# Editing a nanobody against a restriction-modification S subunit

The target is subunit S of a bacterial type I restriction-modification system.

Target sequence: MSRGKVAHESARARLARHLRGERALRGLSQEALADLALLHRTYVGSIERCERNVSLDNVERLARALNVDIADLLAAD

Starting nanobody, numbered sequentially along the chain: QLQLVESGGGLVQAGGSMRLSCAASRNVRFLVAGWHRQAPGKQRELVAQIGRRSISYADSVKGRFTISRDNTKNTVYLQMNSLKVEDTAVYYCAAVERRTSELYWGQGTQVTVSS

Modelled complex:
């Protein structure tokens, strides 16, 4: 009775992975992205370490700062 | 190991057009891909990017450049129209693998726009 389970990536892990990728493409530091999104300097770092329960409004601020669709930051693999 | 291979660069007159291609060496899903350029003495800048649902451009190229991709060929394109001398640069394909967030770069291709 194996369901063929693949390890489920948490919402925090998905957001962390997408932010790392979008920053990497743009050459942005965590602090630079936080500044662009008008968030505290440590906010992106805490997200990428999966240490923060991020509000939808703050995910939207990040998406706008990166000029991407919010769904792209939350997409499953 | 994933490789990105650019082609299509060269010499073109101002007002002309050119299409760059960037082919991935294997079937892989990207979180986001884009084109950077670096003119002599300047910092590398992102000029266009394409994600799953989003496309965006630098202000300096909006309306003149179009990024696209063909997932069946694992290829990303940059159509460059109404080229200007200031578009002269080495153009680099870059892509981030979806699963790992790993950034890969192509070797770069020279685009030279003569007046």
């Amino acid at each position: 009775m194996s369901r063929g389970k693949v390890a489920h990536e948490s919402a925090r892990a998905r957001l962390a992975r997408h932010l790392r990728g979008e920053r990497a493409l743009r050459g942005l530091s965590q602090e630079a992205l936080a500044d662009l999104a008008l968030l505290h300097r440590t906010y992106v770092g805490s997200i990428e370490r999966c240490e923060r329960n991020v509000s939808l409004d703050n995910v939207e601020r990040l998406a706008r700062a990166l000029n991407v669709d919010i769904a792209d930051l939350l997409a499953a693999d | 190991q994933l490789q990105l291979v650019e082609s299509g660069g060269g010499l073109v007159q101002a007002g002309g057009s050119m299409r760059l291609s960037c082919a991935a060496s294997r079937n892989v899903r990207f979180l986001v891909a884009g084109w950077h350029r670096q003119a002599p003495g300047k910092q590398r800048e992102l000029v266009a990017q394409i994600g799953r649902r989003s496309i965006s451009y630098a202000d300096s190229v909006k309306g003149r450049f179009t990024i696209s991709r063909d997932n069946t060929k694992n290829t990303v394109y940059l159509q460059m129209n109404s080229l200007k001398v200031e578009d002269t640069a080495v153009y680099y394909c870059a892509a981030v693998e979806r699963r790992t967030s790993e950034l890969y770069w192509g070797q770069g291709t020279q685009v030279t726009v003569s007046s």

All structures and binding effects described here are computed predictions, and none has been measured.

## Q49K

Should Q49K be made, recognition of the target is predicted to deteriorate. In the binder's CDR2, Q49 rests against target L25 and hydrogen-bonds to target R26. Lysine keeps the packing and forms a salt bridge with target E22, but puts a positive charge beside R26, which may outweigh the gain. The starting design remains the baseline.

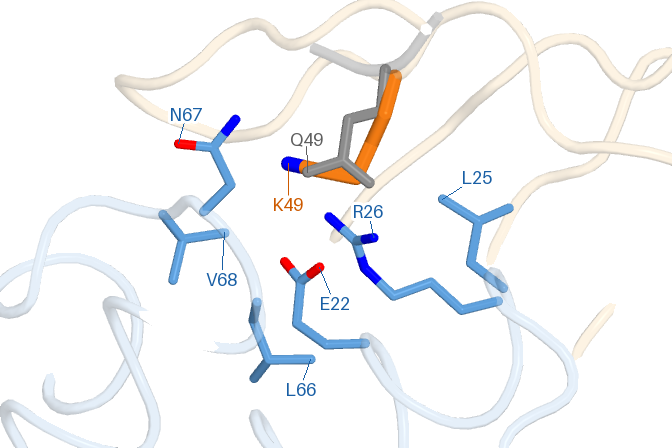
Q49K near target E22, L25 and R26, with the old side chain gray, the new one orange and target residues blue. In every panel, a dashed line is a polar contact in that particular model; the text follows the consensus of the predictions, so the two can differ.

## V32T

V32T versus the baseline: predicted binding is far better. In CDR1, V32 lies against target E22 and L25. Threonine has nearly the same shape and keeps that packing while adding a hydrogen bond to E22. A hydroxyl probably suits the neighboring carboxylate better than a methyl does. V32T is carried forward into the baseline.

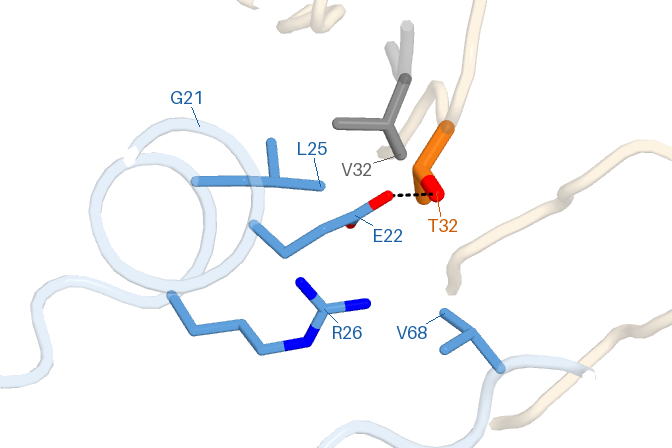
V32T beside target G21, E22 and L25.

## L31W

Next to the baseline, the L31W mutant is expected to bind worse. L31 of CDR1 fits against target H18 and E22, whereas tryptophan finds no lasting contact. The broad indole ring may be the wrong shape for this patch of helix.

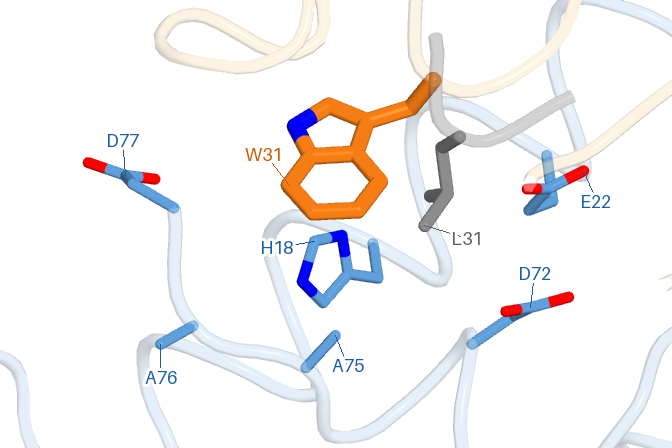
L31W with target H18, E22 and D72.

## Q49K again

Should Q49K be made with T32 in place, predicted recognition stays about the same. Here Q49 only grazes target R26, N67 and V68. Lysine again pairs with target E22 and touches L25, close to the like charge of R26.

Binder T32 loses its E22 hydrogen bond and L25 packing, and binder L31 leaves target H18. Possibly in compensation, binder R52 gains a salt bridge to target D77 and binder S101 meets target R20. An edit's effect can depend on its background. Q49 stays.

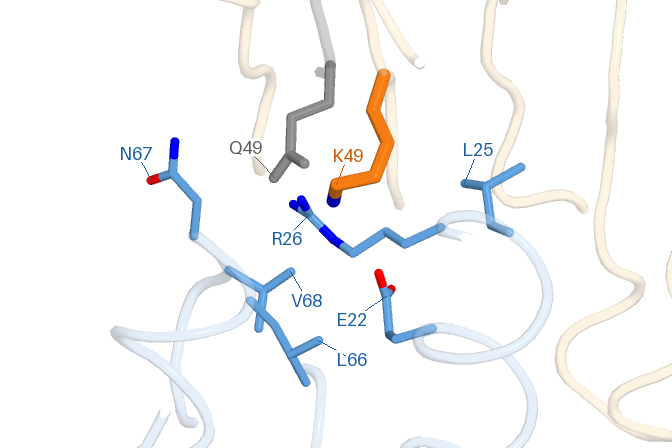
Q49K among target E22, L25, R26, N67 and V68.

## R53N

R53N against the baseline: roughly equivalent in the model. R53 of CDR2 leans on target D69 and A71 and holds target D72 through a salt bridge and a backbone hydrogen bond. Asparagine retains only the D69 packing, so the other contacts seem to matter less than they appear to. The baseline is unchanged.

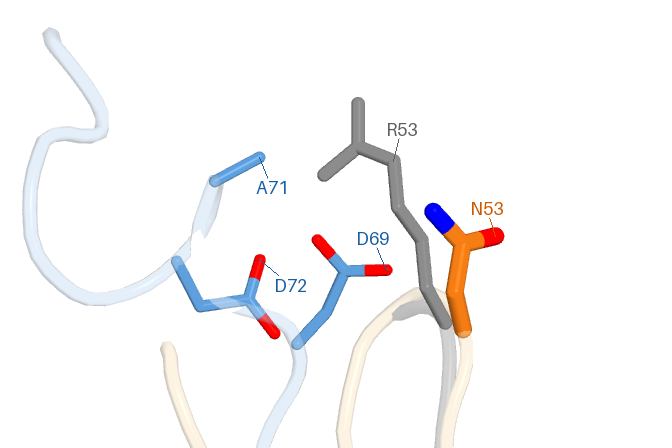
R53N facing target D69, A71 and D72.

## T100W

Compared with the baseline, the T100W mutant is predicted to bind far worse. T100 in CDR3 has no stable partner on the target, while tryptophan reaches target R3. That added contact does not explain so large a setback.

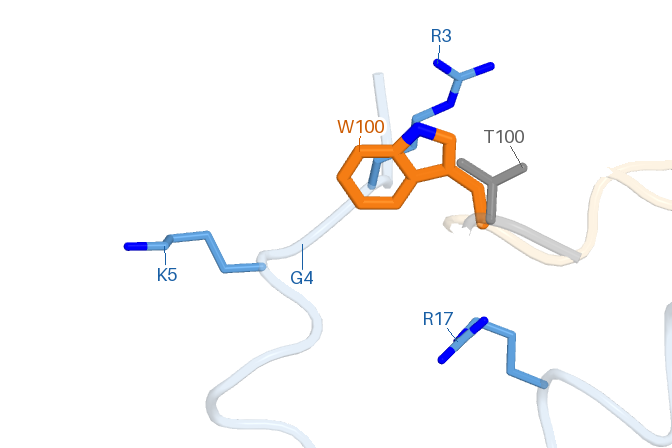
T100W near target R3, K5 and R17.

## S54G

With S54G, modelled recognition deteriorates sharply. S54 in CDR2 sits against V68 in a target loop, and glycine, lacking a side chain, gives up that contact. Glycine also frees the backbone, which may unsettle CDR2.

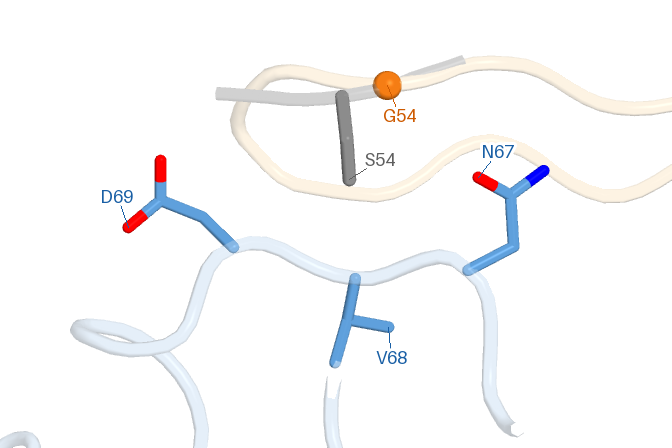
S54G alongside target N67, V68 and D69.

## R99H

R99H versus the baseline: predicted binding is about equal. R99 in CDR3 only brushes target R17 and D77. Histidine settles against D77 and hydrogen-bonds to it, but the closer contact brings no evident advantage, and the edit is not kept.

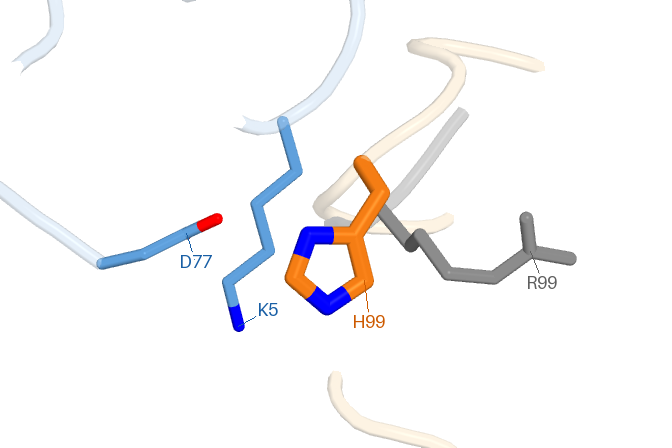
R99H near target K5 and D77, with the old binder laid onto the new pose.

## Q49D

Next to the baseline, the Q49D mutant has far worse predicted binding. Aspartate replaces glutamine's glancing contacts with a salt bridge to target R26, and binder L46 also meets R26. Binder R53 abandons target A71 and D72 to pair with target D69, while binder R52 takes over D72. This rearrangement, or the cost of stripping water from a carboxylate, may outweigh the attractive charge pairing.

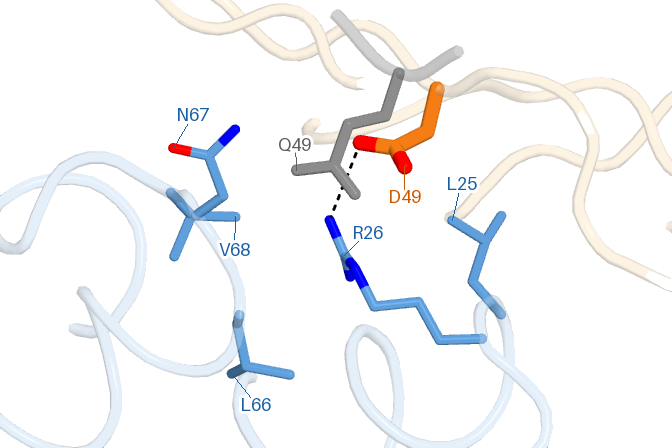
Q49D with target L25, R26, N67 and V68.

## R29K

Should R29K be made, recognition is expected to continue largely unaltered. In this baseline, R29 of CDR1 makes no persistent target contact, and lysine only skims target D77. Exchanging positive side chains at so loosely engaged a position seems to matter little, and R29 stays.

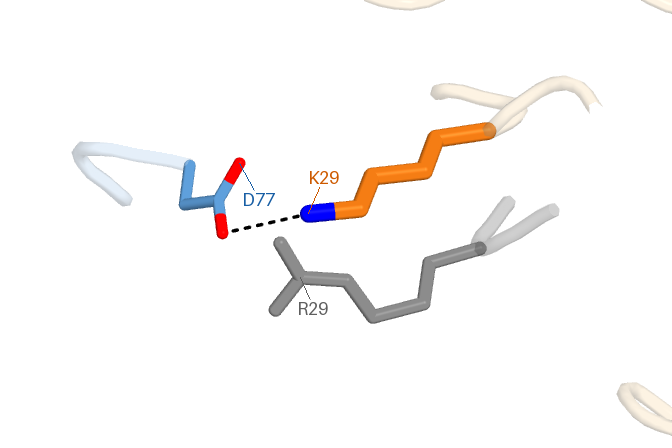
R29K beside target D77.

## S54W

S54W against the baseline: far worse in the prediction. Serine touches target V68, but with tryptophan the binder cannot be placed reliably, so there are no new contacts to interpret. The ring may simply be too large for the site.

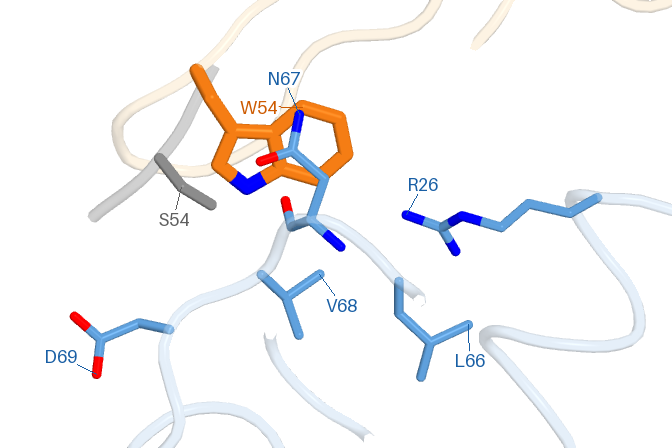
S54W near target N67, V68 and D69.

## V96K

Relative to the baseline, the V96K mutant is expected to bind far worse. V96 in CDR3 lies over target G21, where the absence of a side chain leaves the helix open to close approach. The mutant has no dependable modelled position. A long, charged side chain plausibly fits poorly where a compact, nonpolar one sat.

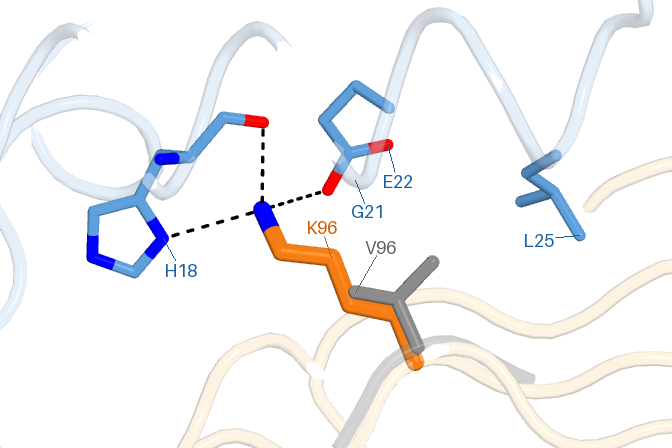
V96K with target H18, G21, E22 and L25.

## L31I

If L31I is made, predicted recognition falls steeply. Leucine touches target H18 and E22, whereas isoleucine keeps only H18, and binder S54 also loses target V68. Since tryptophan fares poorly here too, the site appears to depend on leucine's particular shape as well as its nonpolar character.

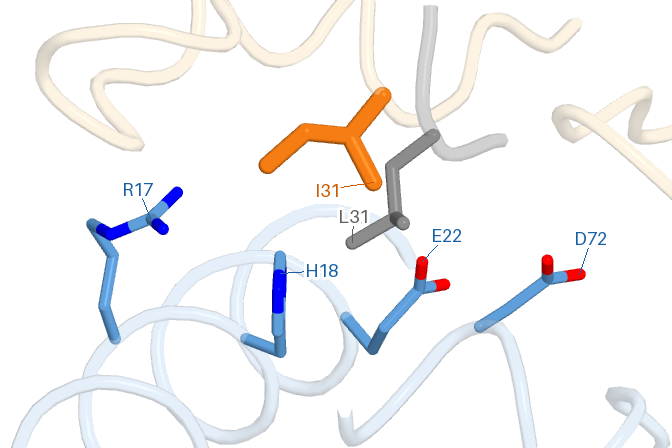
L31I beside target R17, H18 and E22.

## R98L

R98L versus the baseline: predicted binding is better. R98 in CDR3 makes a backbone hydrogen bond to target R17. Leucine preserves it and adds packing against A75, A76 and D77 at the end of the target chain.

That packing probably outweighs the losses elsewhere: binder T32 gives up its hydrogen bond to target E22, and binder R53 its packing on target A71 and salt bridge to D72. R98L joins V32T in the baseline.

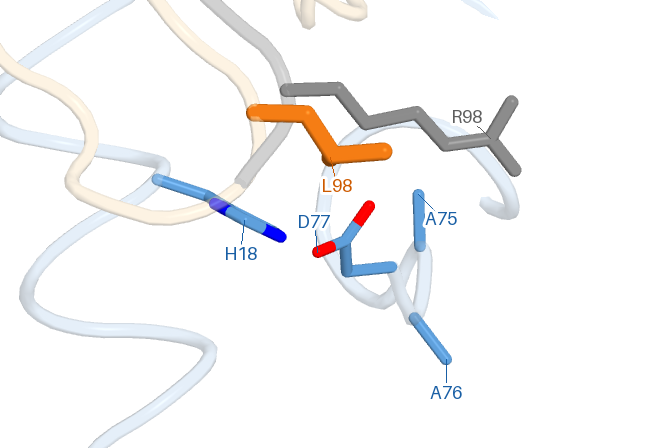
R98L facing target A75, A76 and D77.

## R52K

Next to the baseline, the R52K mutant is predicted to bind about equally well. R52 in CDR2 grazes target D72 and A75, and lysine is similarly loose near D72 and D77.

Elsewhere, binder L31, T32 and R53 gain contacts with target R17, E22 and A71, respectively. Binder L98 leaves target A75, and binder R99 and S101 lose hydrogen bonds to target R17. These shifts may cancel out, and R52 stays.

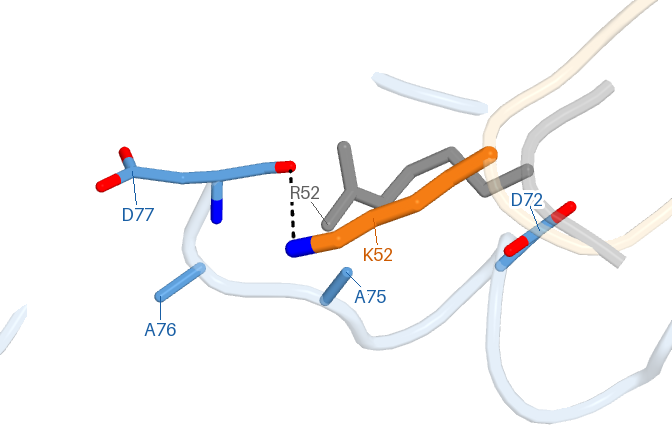
R52K near target D72, A75 and D77.

## G34V

Should G34V be made, modelled recognition hardly changes. G34 of CDR1 scarcely reaches target L25, while valine rests against it. Binder L31 meets target D72, and binder T32 and Q49 trade packing for hydrogen bonds to target E22 and the L66 backbone, respectively. Binder S54 loses target V68. The exchange looks even, and the edit is not kept.

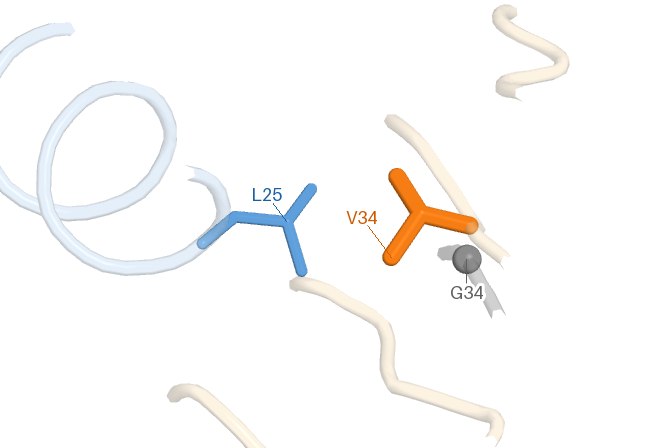
G34V beside target L25.

## A94S

A94S against the baseline: better predicted binding. At this CDR3 position, alanine and serine alike make only faint contact with target L25, so the benefit is probably indirect. Binder L31 gains packing on target D72, binder H36 gains it on L25, and binder T32 recovers its hydrogen bond to target E22 in place of packing there. Binder Q49 no longer rests on L25. A94S is carried forward.

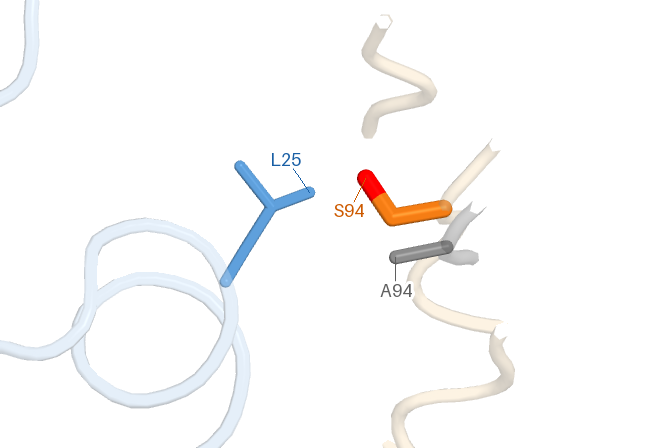
A94S near target L25.

## S54I

Compared with the baseline, the S54I mutant is expected to bind about as well. Isoleucine keeps serine's contact with target V68 and extends to target D69. Alongside the glycine and tryptophan results on an earlier baseline, this suggests that the position needs a side chain of small or moderate size. S54 stays.

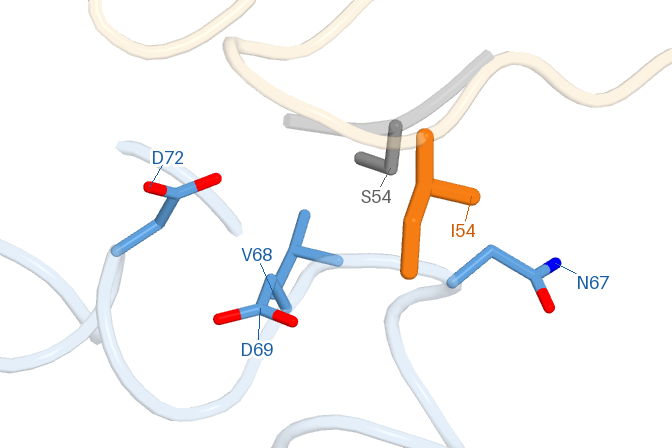
S54I with target N67, V68 and D69.

## A95F

With A95F, recognition is predicted to deteriorate greatly. A95 in CDR3 has only marginal contact with target L25, and the phenylalanine mutant yields no trustworthy arrangement of the complex. The ring might disturb the base of CDR3, but there are no contacts to confirm this.

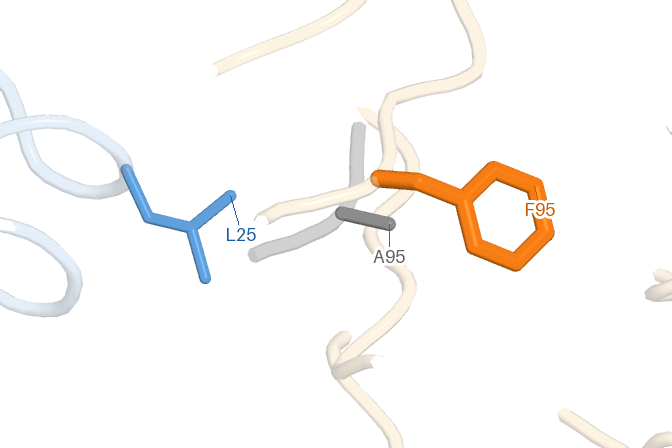
A95F alongside target L25.

## The resulting design

The best design is V32T+A94S+R98L. It is predicted to bind far better than the starting nanobody, and its interface is modelled with confidence.

Final sequence: QLQLVESGGGLVQAGGSMRLSCAASRNVRFLTAGWHRQAPGKQRELVAQIGRRSISYADSVKGRFTISRDNTKNTVYLQMNSLKVEDTAVYYCSAVELRTSELYWGQGTQVTVSS

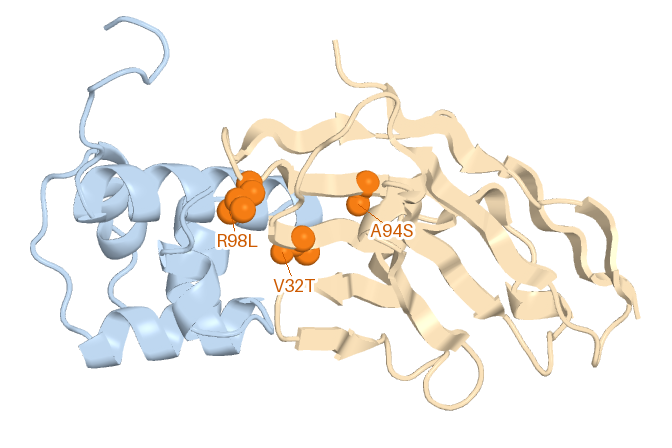
The whole final complex, with the target pale blue, the binder pale orange and the side chains of V32T+A94S+R98L as orange spheres.

## What this target wants from a binder

Along the target's helical surface from R17 to R26, the predictions favor close-fitting side chains with well-placed polar groups. Binder T32, H36, L46, V96 and L103 gather around target L25. Threonine at binder position 32 combines packing with a hydrogen bond to target E22, leucine at 31 fits target H18 and E22, and compact valine at 96 covers target G21. Neutral glutamine at binder position 49 hydrogen-bonds to target R26, and neither charged replacement improves on it. Serine is favored over alanine at 94, apparently through its effect on other contacts.

In CDR3, S101 and the backbones of L98 and R99 hydrogen-bond to target R17, and leucine at 98 is favored for lying against target A75 to D77. In CDR2, position 54 does best with a modest side chain, serine or isoleucine, touching target V68. The binder's arginines at 29, 52, 53 and 99 lie near acidic target residues, yet each tolerates the replacement tried.

The predictions disfavor large aromatic side chains at binder positions 31, 54, 95 and 100, as well as isoleucine at 31, glycine at 54, aspartate at 49 and lysine at 96. They favor edits that respect the existing fit, and a new salt bridge or added contact alone does not ensure stronger predicted binding.